# Tuning a minibinder against a Roseobacteraceae kinase

The target was a putative serine-protein kinase from Roseobacteraceae, possibly a single domain of it.

Target sequence: MADTPAPTFAFEQTLDGTQEAVRGALAFFLNRLAPLNLSDDARDTIELVVAETLNNIVEHAFCDHPQPGFIWIRCHYRSGDLHLRITDFGNAMPDRALPQPKKFDAASPVSDLPEGGFGWNLIHELTGDVSYARSGPMNIINMRIPVGAH

Starting minibinder: MEEEKEEEEEEEEKEEEEEERVKDFYGGLIRILYRKIKRILSSGKKLSPEDIRKIKIYLEAIAYVLKN

In silico complex, binder last:
Amino acid sequence: MADTPAPTFAFEQTLDGTQEAVRGALAFFLNRLAPLNLSDDARDTIELVVAETLNNIVEHAFCDHPQPGFIWIRCHYRSGDLHLRITDFGNAMPDRALPQPKKFDAASPVSDLPEGGFGWNLIHELTGDVSYARSGPMNIINMRIPVGAH
Amino acid sequence: MEEEKEEEEEEEEKEEEEEERVKDFYGGLIRILYRKIKRILSSGKKLSPEDIRKIKIYLEAIAYVLKN
């Protein structure tokens, strides 16, 4: 008890891998965060990141499937950070990796990004950490969204 | 009116409602991106290179949503 890590808030959610389901699931997800009393800017960040991540999964993981699969979200809040794990059993990401973020400070123009690369640039900009793994038939995206950092 | 025409009109009405919900959803995302830009511009501080970078990312995201 005394040494237990203190996740102050956690929940799980599932949705069908369809664009219609993403809209409903996003509204439900944001409503479940209400007890955290997050700022408007934090809620805006979460809405963008989660919407774009789920849309990407729907567009790419299930694009050639006879029926869309399910997407699972596990969420917990800890120490000013929202931690998300989003899993699906669809197609692996191209190259089994997330697209690399654009960097103004480091590199010259990255002109060859796929059109979907702008969505991941936004996700990388708004998260503290984001990672992808393929584990057997399962895609796993982990992300940390700083929502209390000021 | 014939039953087939009523069913066709009902389907068209439902398709129009779904299209409206999709437009509302993407409109919402664009408004969020606009708010993030506005917050940077309204800070009262001179725009840093980092602020300019963020604004570019948000504008590119708006353009992407508007294109699709």
């Amino acid at each position: 008890m005394a040494d237990t890590p203190a996740p102050t808030f956690a929940f799980e959610q599932t949705l069908d891998g369809t664009q219609e389901a993403v809209r409903g699931a996003l509204a439900f997800f944001l409503n479940r965060l209400a007890p955290l009393n997050l700022s408007d800017d934090a809620r805006d960040t979460i809405e963008l990141v989660v919407a774009e991540t789920l849309n990407n999964i729907v567009e790419h993981a299930f694009c050639d499937h006879p029926q869309p699969g399910f997407i699972w979200i596990r969420c917990h809040y800890r120490s000013g950070d929202l931690h998300l794990r989003i899993t699906d059993f669809g197609n692996a990401m191209p190259d089994r990796a997330l697209p690399q973020p654009k960097k103004f400070d480091a590199a010259s123009p990255v002109s060859d990004l796929p059109e979907g690369g702008f969505g991941w640039n936004l996700i990388h900009e708004l998260t503290g950490d984001v990672s992808y793994a393929r584990s057997g038939p399962m895609n796993i995206i982990n992300m940390r969204i700083p929502v209390g950092a000021h | 009116m014939e039953e087939e025409k009523e069913e066709e009109e009902e389907e068209e009405e439902k398709e129009e409602e779904e299209e409206e919900r999709v437009k509302d959803f993407y409109g919402g995302l664009i408004r969020i991106l606009y708010r993030k830009i506005k917050r940077i511009l309204s800070s009262g501080k001179k725009l840093s290179p980092e602020d300019i970078r963020k604004i570019k990312i948000y504008l590119e995201a708006i353009a992407y949503v508007l294109k699709n």

All structures and changes in binding described here were predicted by computer, not measured in the lab.

## The two helices and their contacts

The first mutant, F25L in binder helix 1, ranked worse than the starting design. F25 had rested against the target's R23 and L26, and with leucine there the complex could not be modelled reliably. The smaller side chain probably covered that surface less well than a flat ring.

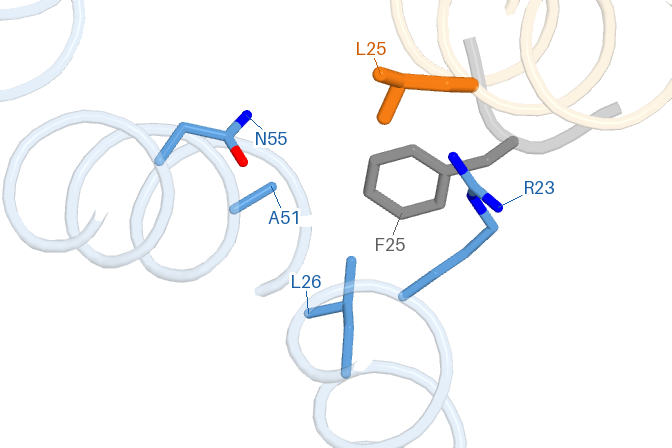
F25L near target R23, L26, A51 and N55, with the old side chain gray, the new one orange and target residues blue. The close-ups each come from a single predicted structure, whose polar contacts are dashed; the description keeps to bonds found in a majority of the models.

V22W, a helical turn earlier, also came out behind in the prediction. Valine had only grazed target R23, whereas tryptophan lay against target Q19. Binder R21 gained a salt bridge to target E20, but binder E18 lost its bridge to target R23, suggesting that the bulky ring rearranged its surroundings without net benefit.

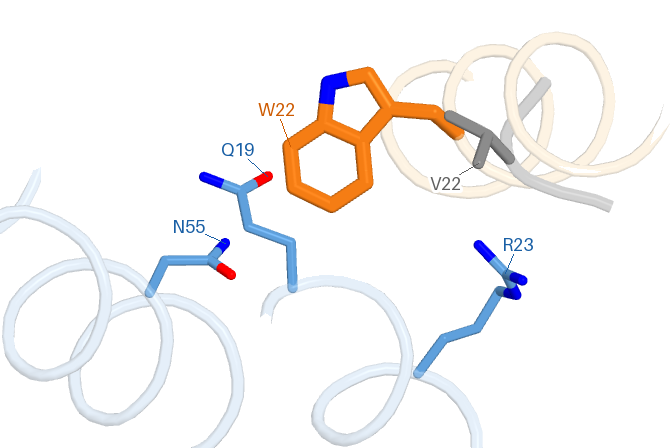
V22W with target Q19, R23 and N55.

R53V, in helix 2, left the ranking about unchanged. Valine gave up arginine's salt bridge to target E125, but kept the contact with target F104 and added one with D105. The bridge appeared dispensable, or else the new packing made up for it.

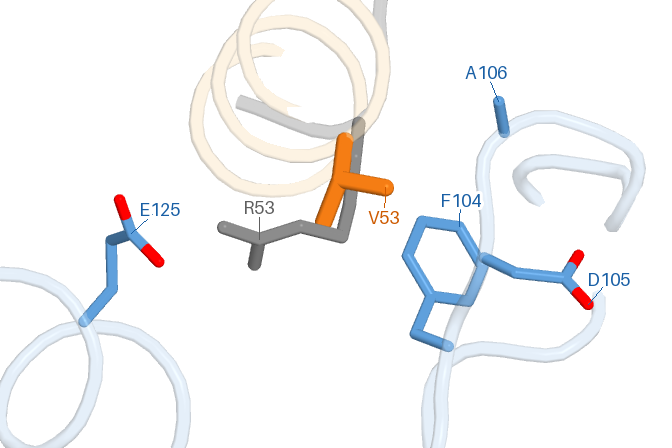
R53V with target F104, D105, A106 and E125.

The double mutant E18D/K36Y, in helix 1, ranked far worse. E18 had paired with target R23, while K36 had formed a salt bridge to target D41, hydrogen-bonded to T45 and packed against D44, T45, L48 and L126. No trustworthy complex emerged, and this mutant alone could not separate the two substitutions.

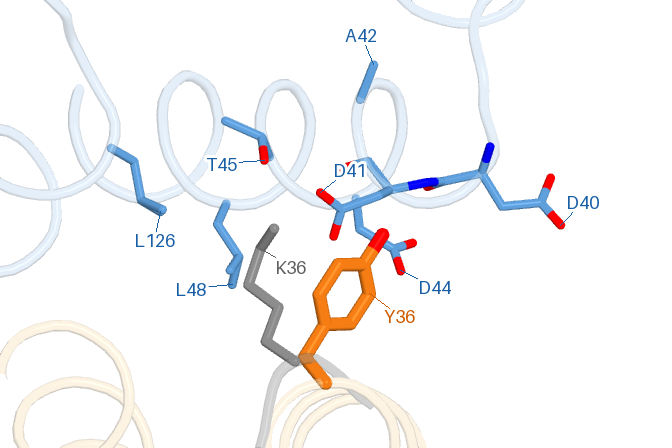
K36Y, laid onto the earlier design's pose, among target residues including D41, D44, T45 and L48.

F25Y was computed to be roughly neutral. Tyrosine stayed against target R23, although the contact with target L26 disappeared, as did that between binder L29 and target L48. Together with F25L, this suggested that position 25 needed an aromatic ring and could tolerate a hydroxyl on it.

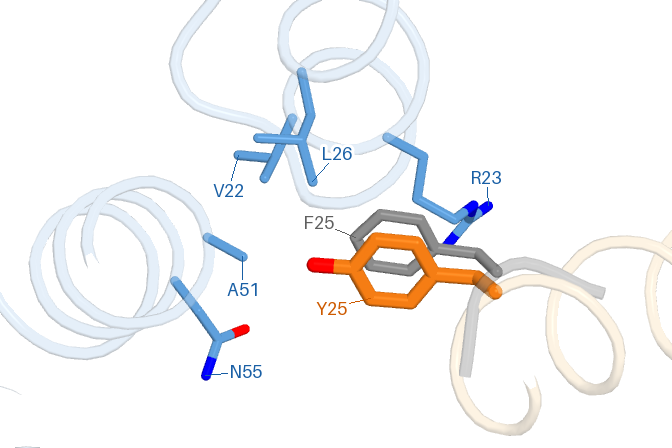
F25Y with target V22, R23, L26, A51 and N55.

Y58D, in helix 2, was expected to hurt badly. Tyrosine had covered the target's L122 and L126, and the mutant had no dependable binding arrangement. A short, charged aspartate was probably a poor partner for these leucines, especially with the acidic target E125 nearby.

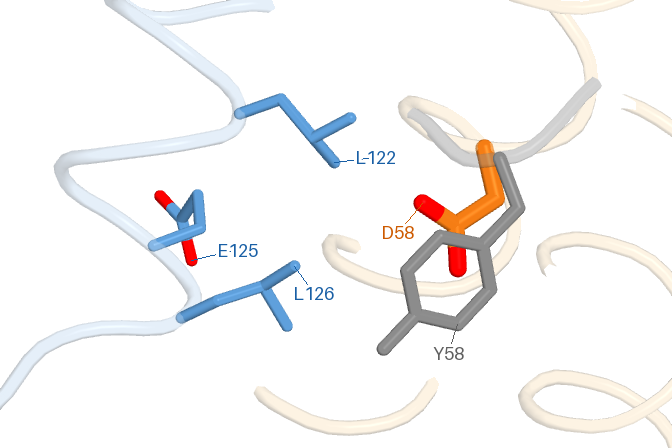
Y58D with target L122, E125 and L126.

K36Y on its own ranked far worse, again without a convincing complex, so it was sufficient to explain the double mutant's result. Lysine offers both a flexible hydrocarbon stem and a charged tip, which had suited the target's mixture of leucines and aspartates here. Tyrosine's rigid, neutral ring presumably could not fill both roles.

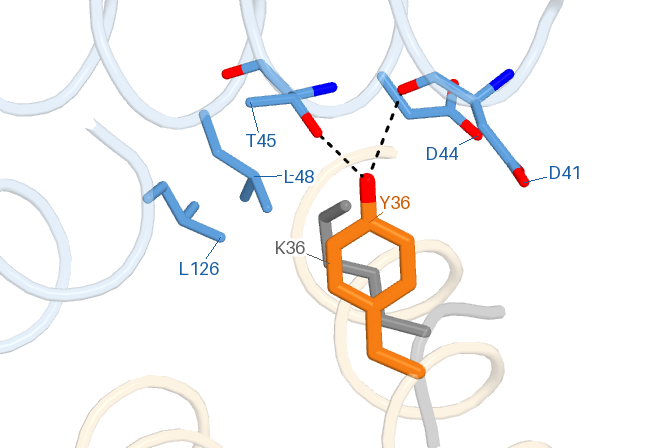
K36Y with target D41, D44, T45, L48 and L126.

## Charged positions around the rim

R21A/D24E, in helix 1, came out ahead and became the best design so far. R21 had placed a positive charge near target R23, which the alanine merely brushed. Position 24 had no lasting target contact either way, while binder E60 gained one with target F104. Relief of repulsion was a plausible cause, but neither substitution was tested alone. Both were carried forward.

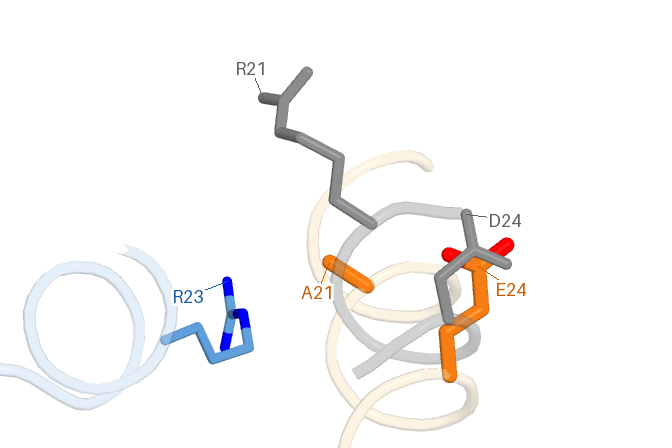
R21A/D24E with target R23.

Adding E50K in helix 2 made little difference to the prediction, and it was not kept. It removed a negative charge from beside target E125, but the lysine found no stable partner. Removing a like charge evidently did not guarantee a gain.

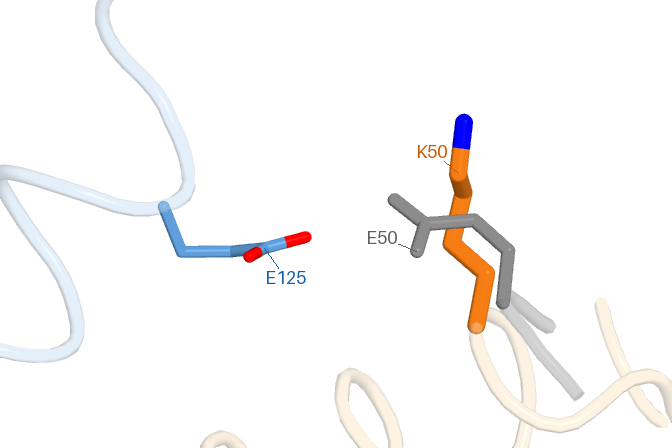
E50K with target E125.

E20K in the binder's helix 1 likewise ranked level with the best design so far. Neither side chain held on to the target, which probably explained why reversing the charge mattered so little.

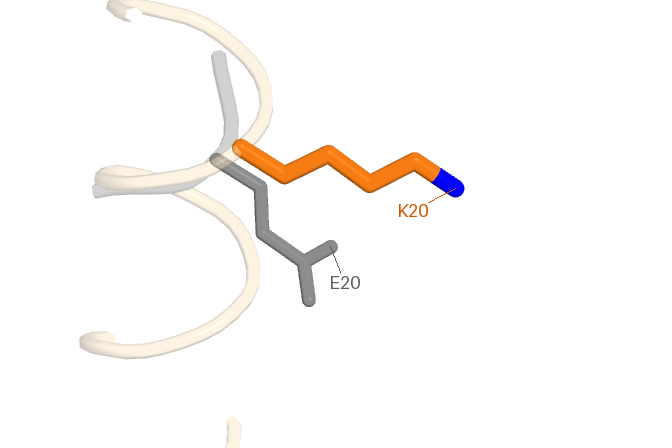
Binder substitution E20K, with no target residue close enough to draw.

Y26L/R39I, also in helix 1, was computed to be unfavorable. Y26 had lightly touched target Q19 and N55, and leucine lost even that. R39 had formed salt bridges to target D41 and D44, whereas isoleucine only skimmed D41. Losing that charge pairing was a likely cost, though Y26L may have contributed.

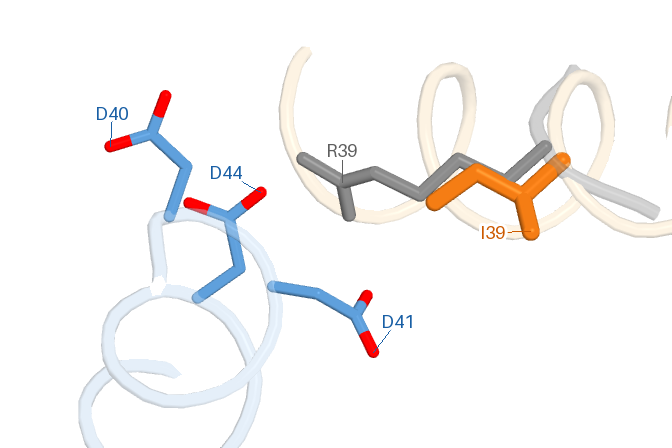
R39I with target D40, D41 and D44.

## The surface around target L48, E52 and F118

A61Y, in helix 2, ranked far better and was kept, giving a new best design so far. Alanine had contacted only target F118. Tyrosine packed against the target's E52, F118, G119 and L122 and hydrogen-bonded to E52. Its ring apparently filled unused space while its hydroxyl found a polar partner. Elsewhere, binder Y26 gained a hydrogen bond to target N55, and binder I57 reached target N121.

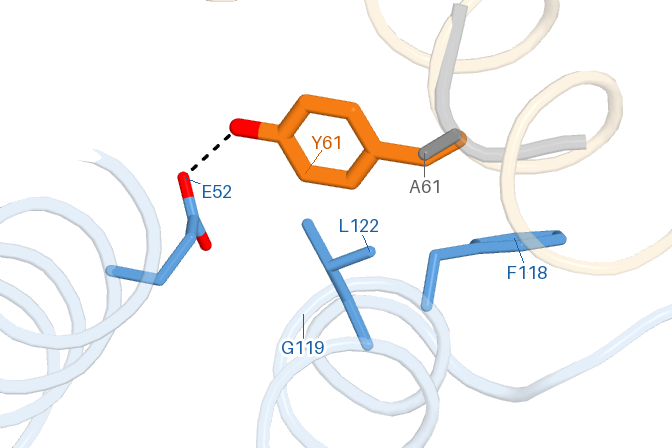
A61Y with target E52, F118, G119 and L122.

Y26L/L29M, in helix 1, fell behind that design in the prediction. Leucine at 26 could not make the hydrogen bond to target N55. L29 had lain on target L48 and A51, but methionine kept only L48. Binder F25 also moved off target R23 and L26 toward N55. Either substitution could have been responsible.

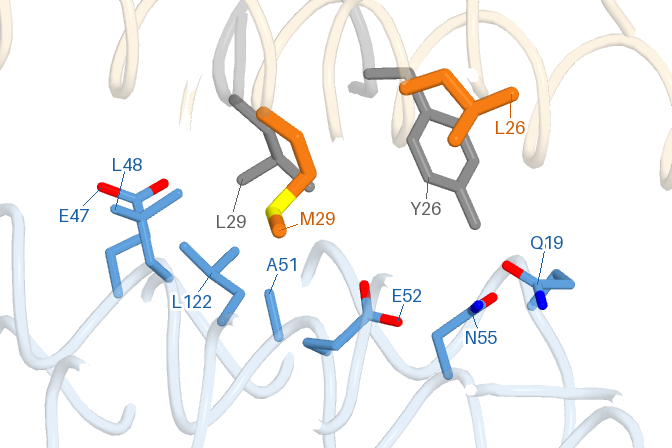
Y26L/L29M among target residues including Q19, L48, A51 and N55.

L29F was also expected to hurt. Phenylalanine retained the contacts with target L48 and A51, but binder K36 lost its packing against target D44 and L48. The larger ring may have held the helix slightly away from the target, at a neighbor's expense.

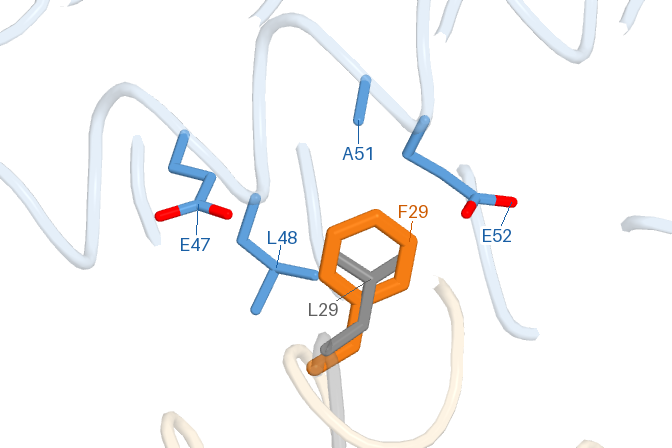
L29F with target E47, L48, A51 and E52.

L33F/Y61W, with a substitution in each helix, ranked far worse and gave no credible complex. L33 had sat against target L48 and L122, and Y61 also used L122. Enlarging both may have crowded this patch, and tryptophan lacked the hydroxyl suited to target E52. Their separate effects remained unknown.

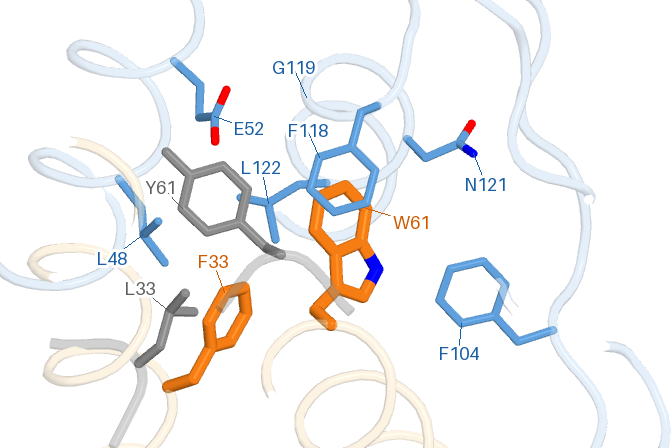
L33F/Y61W among target residues including L48, E52, F118 and L122.

R53L/Y61R, in helix 2, was computed to be unfavorable. Leucine traded the salt bridge to target E125 for contact with target F104. Arginine at 61 formed a salt bridge to target E52 and still touched G119, but lost F118 and L122. Since R53V had been neutral in an earlier background, the missing ring at 61 was the likelier cause, though it was not isolated.

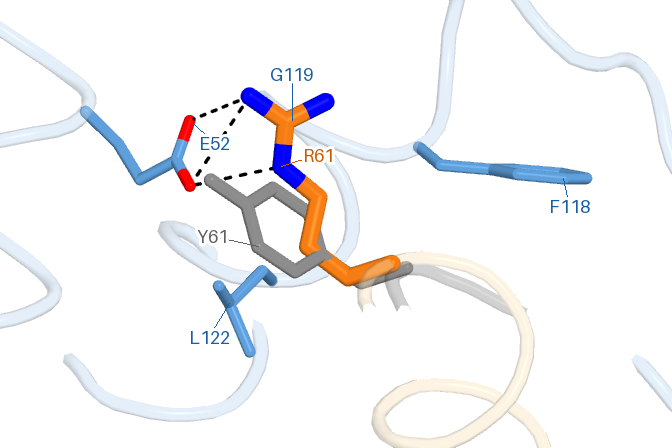
Y61R with target E52, F118, G119 and L122.

## What this target wants from a binder

The best design overall carried R21A/D24E/A61Y and ranked far better than the start, with a confidently predicted interface.

Final sequence: MEEEKEEEEEEEEKEEEEEEAVKEFYGGLIRILYRKIKRILSSGKKLSPEDIRKIKIYLEYIAYVLKN

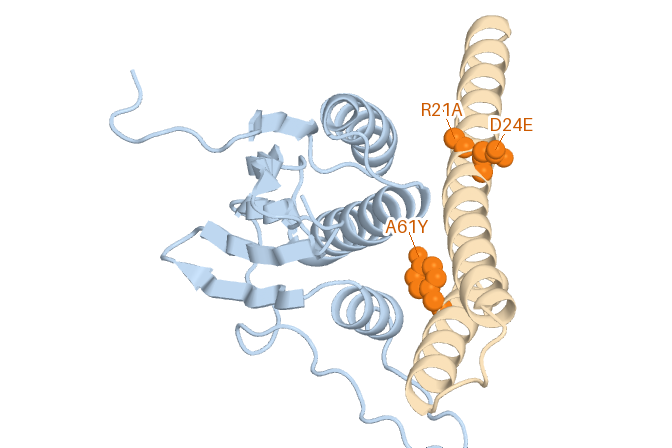
The final complex, with the target pale blue, the binder pale orange and the side chains that differ from the start as orange spheres.

The predictions favored a hydrophobic center with polar partners at its edges. Binder L29, I32 and L33 covered target L48, while binder I57 and Y58 covered target L122. Tyrosine at binder position 61 gave the largest computed gain, combining packing on target F118, G119 and L122 with a hydrogen bond to E52. Position 25 favored an aromatic ring against target R23. Binder Y26 supplied a hydrogen bond to target N55, although its value was never tested alone.

The target's acidic D41 and D44 were met by binder R35, K36 and R39, with the clearest evidence for keeping lysine at 36. Near target R23, the preferred design had no positive charge at binder position 21. Binder positions 20, 50 and 53 tolerated the single substitutions tried.

The predictions argued against extra bulk at binder positions 22 and 29, leucine at 25, tyrosine at 36 and aspartate at 58. Both mutants that replaced Y61 also ranked worse, though each carried a second substitution.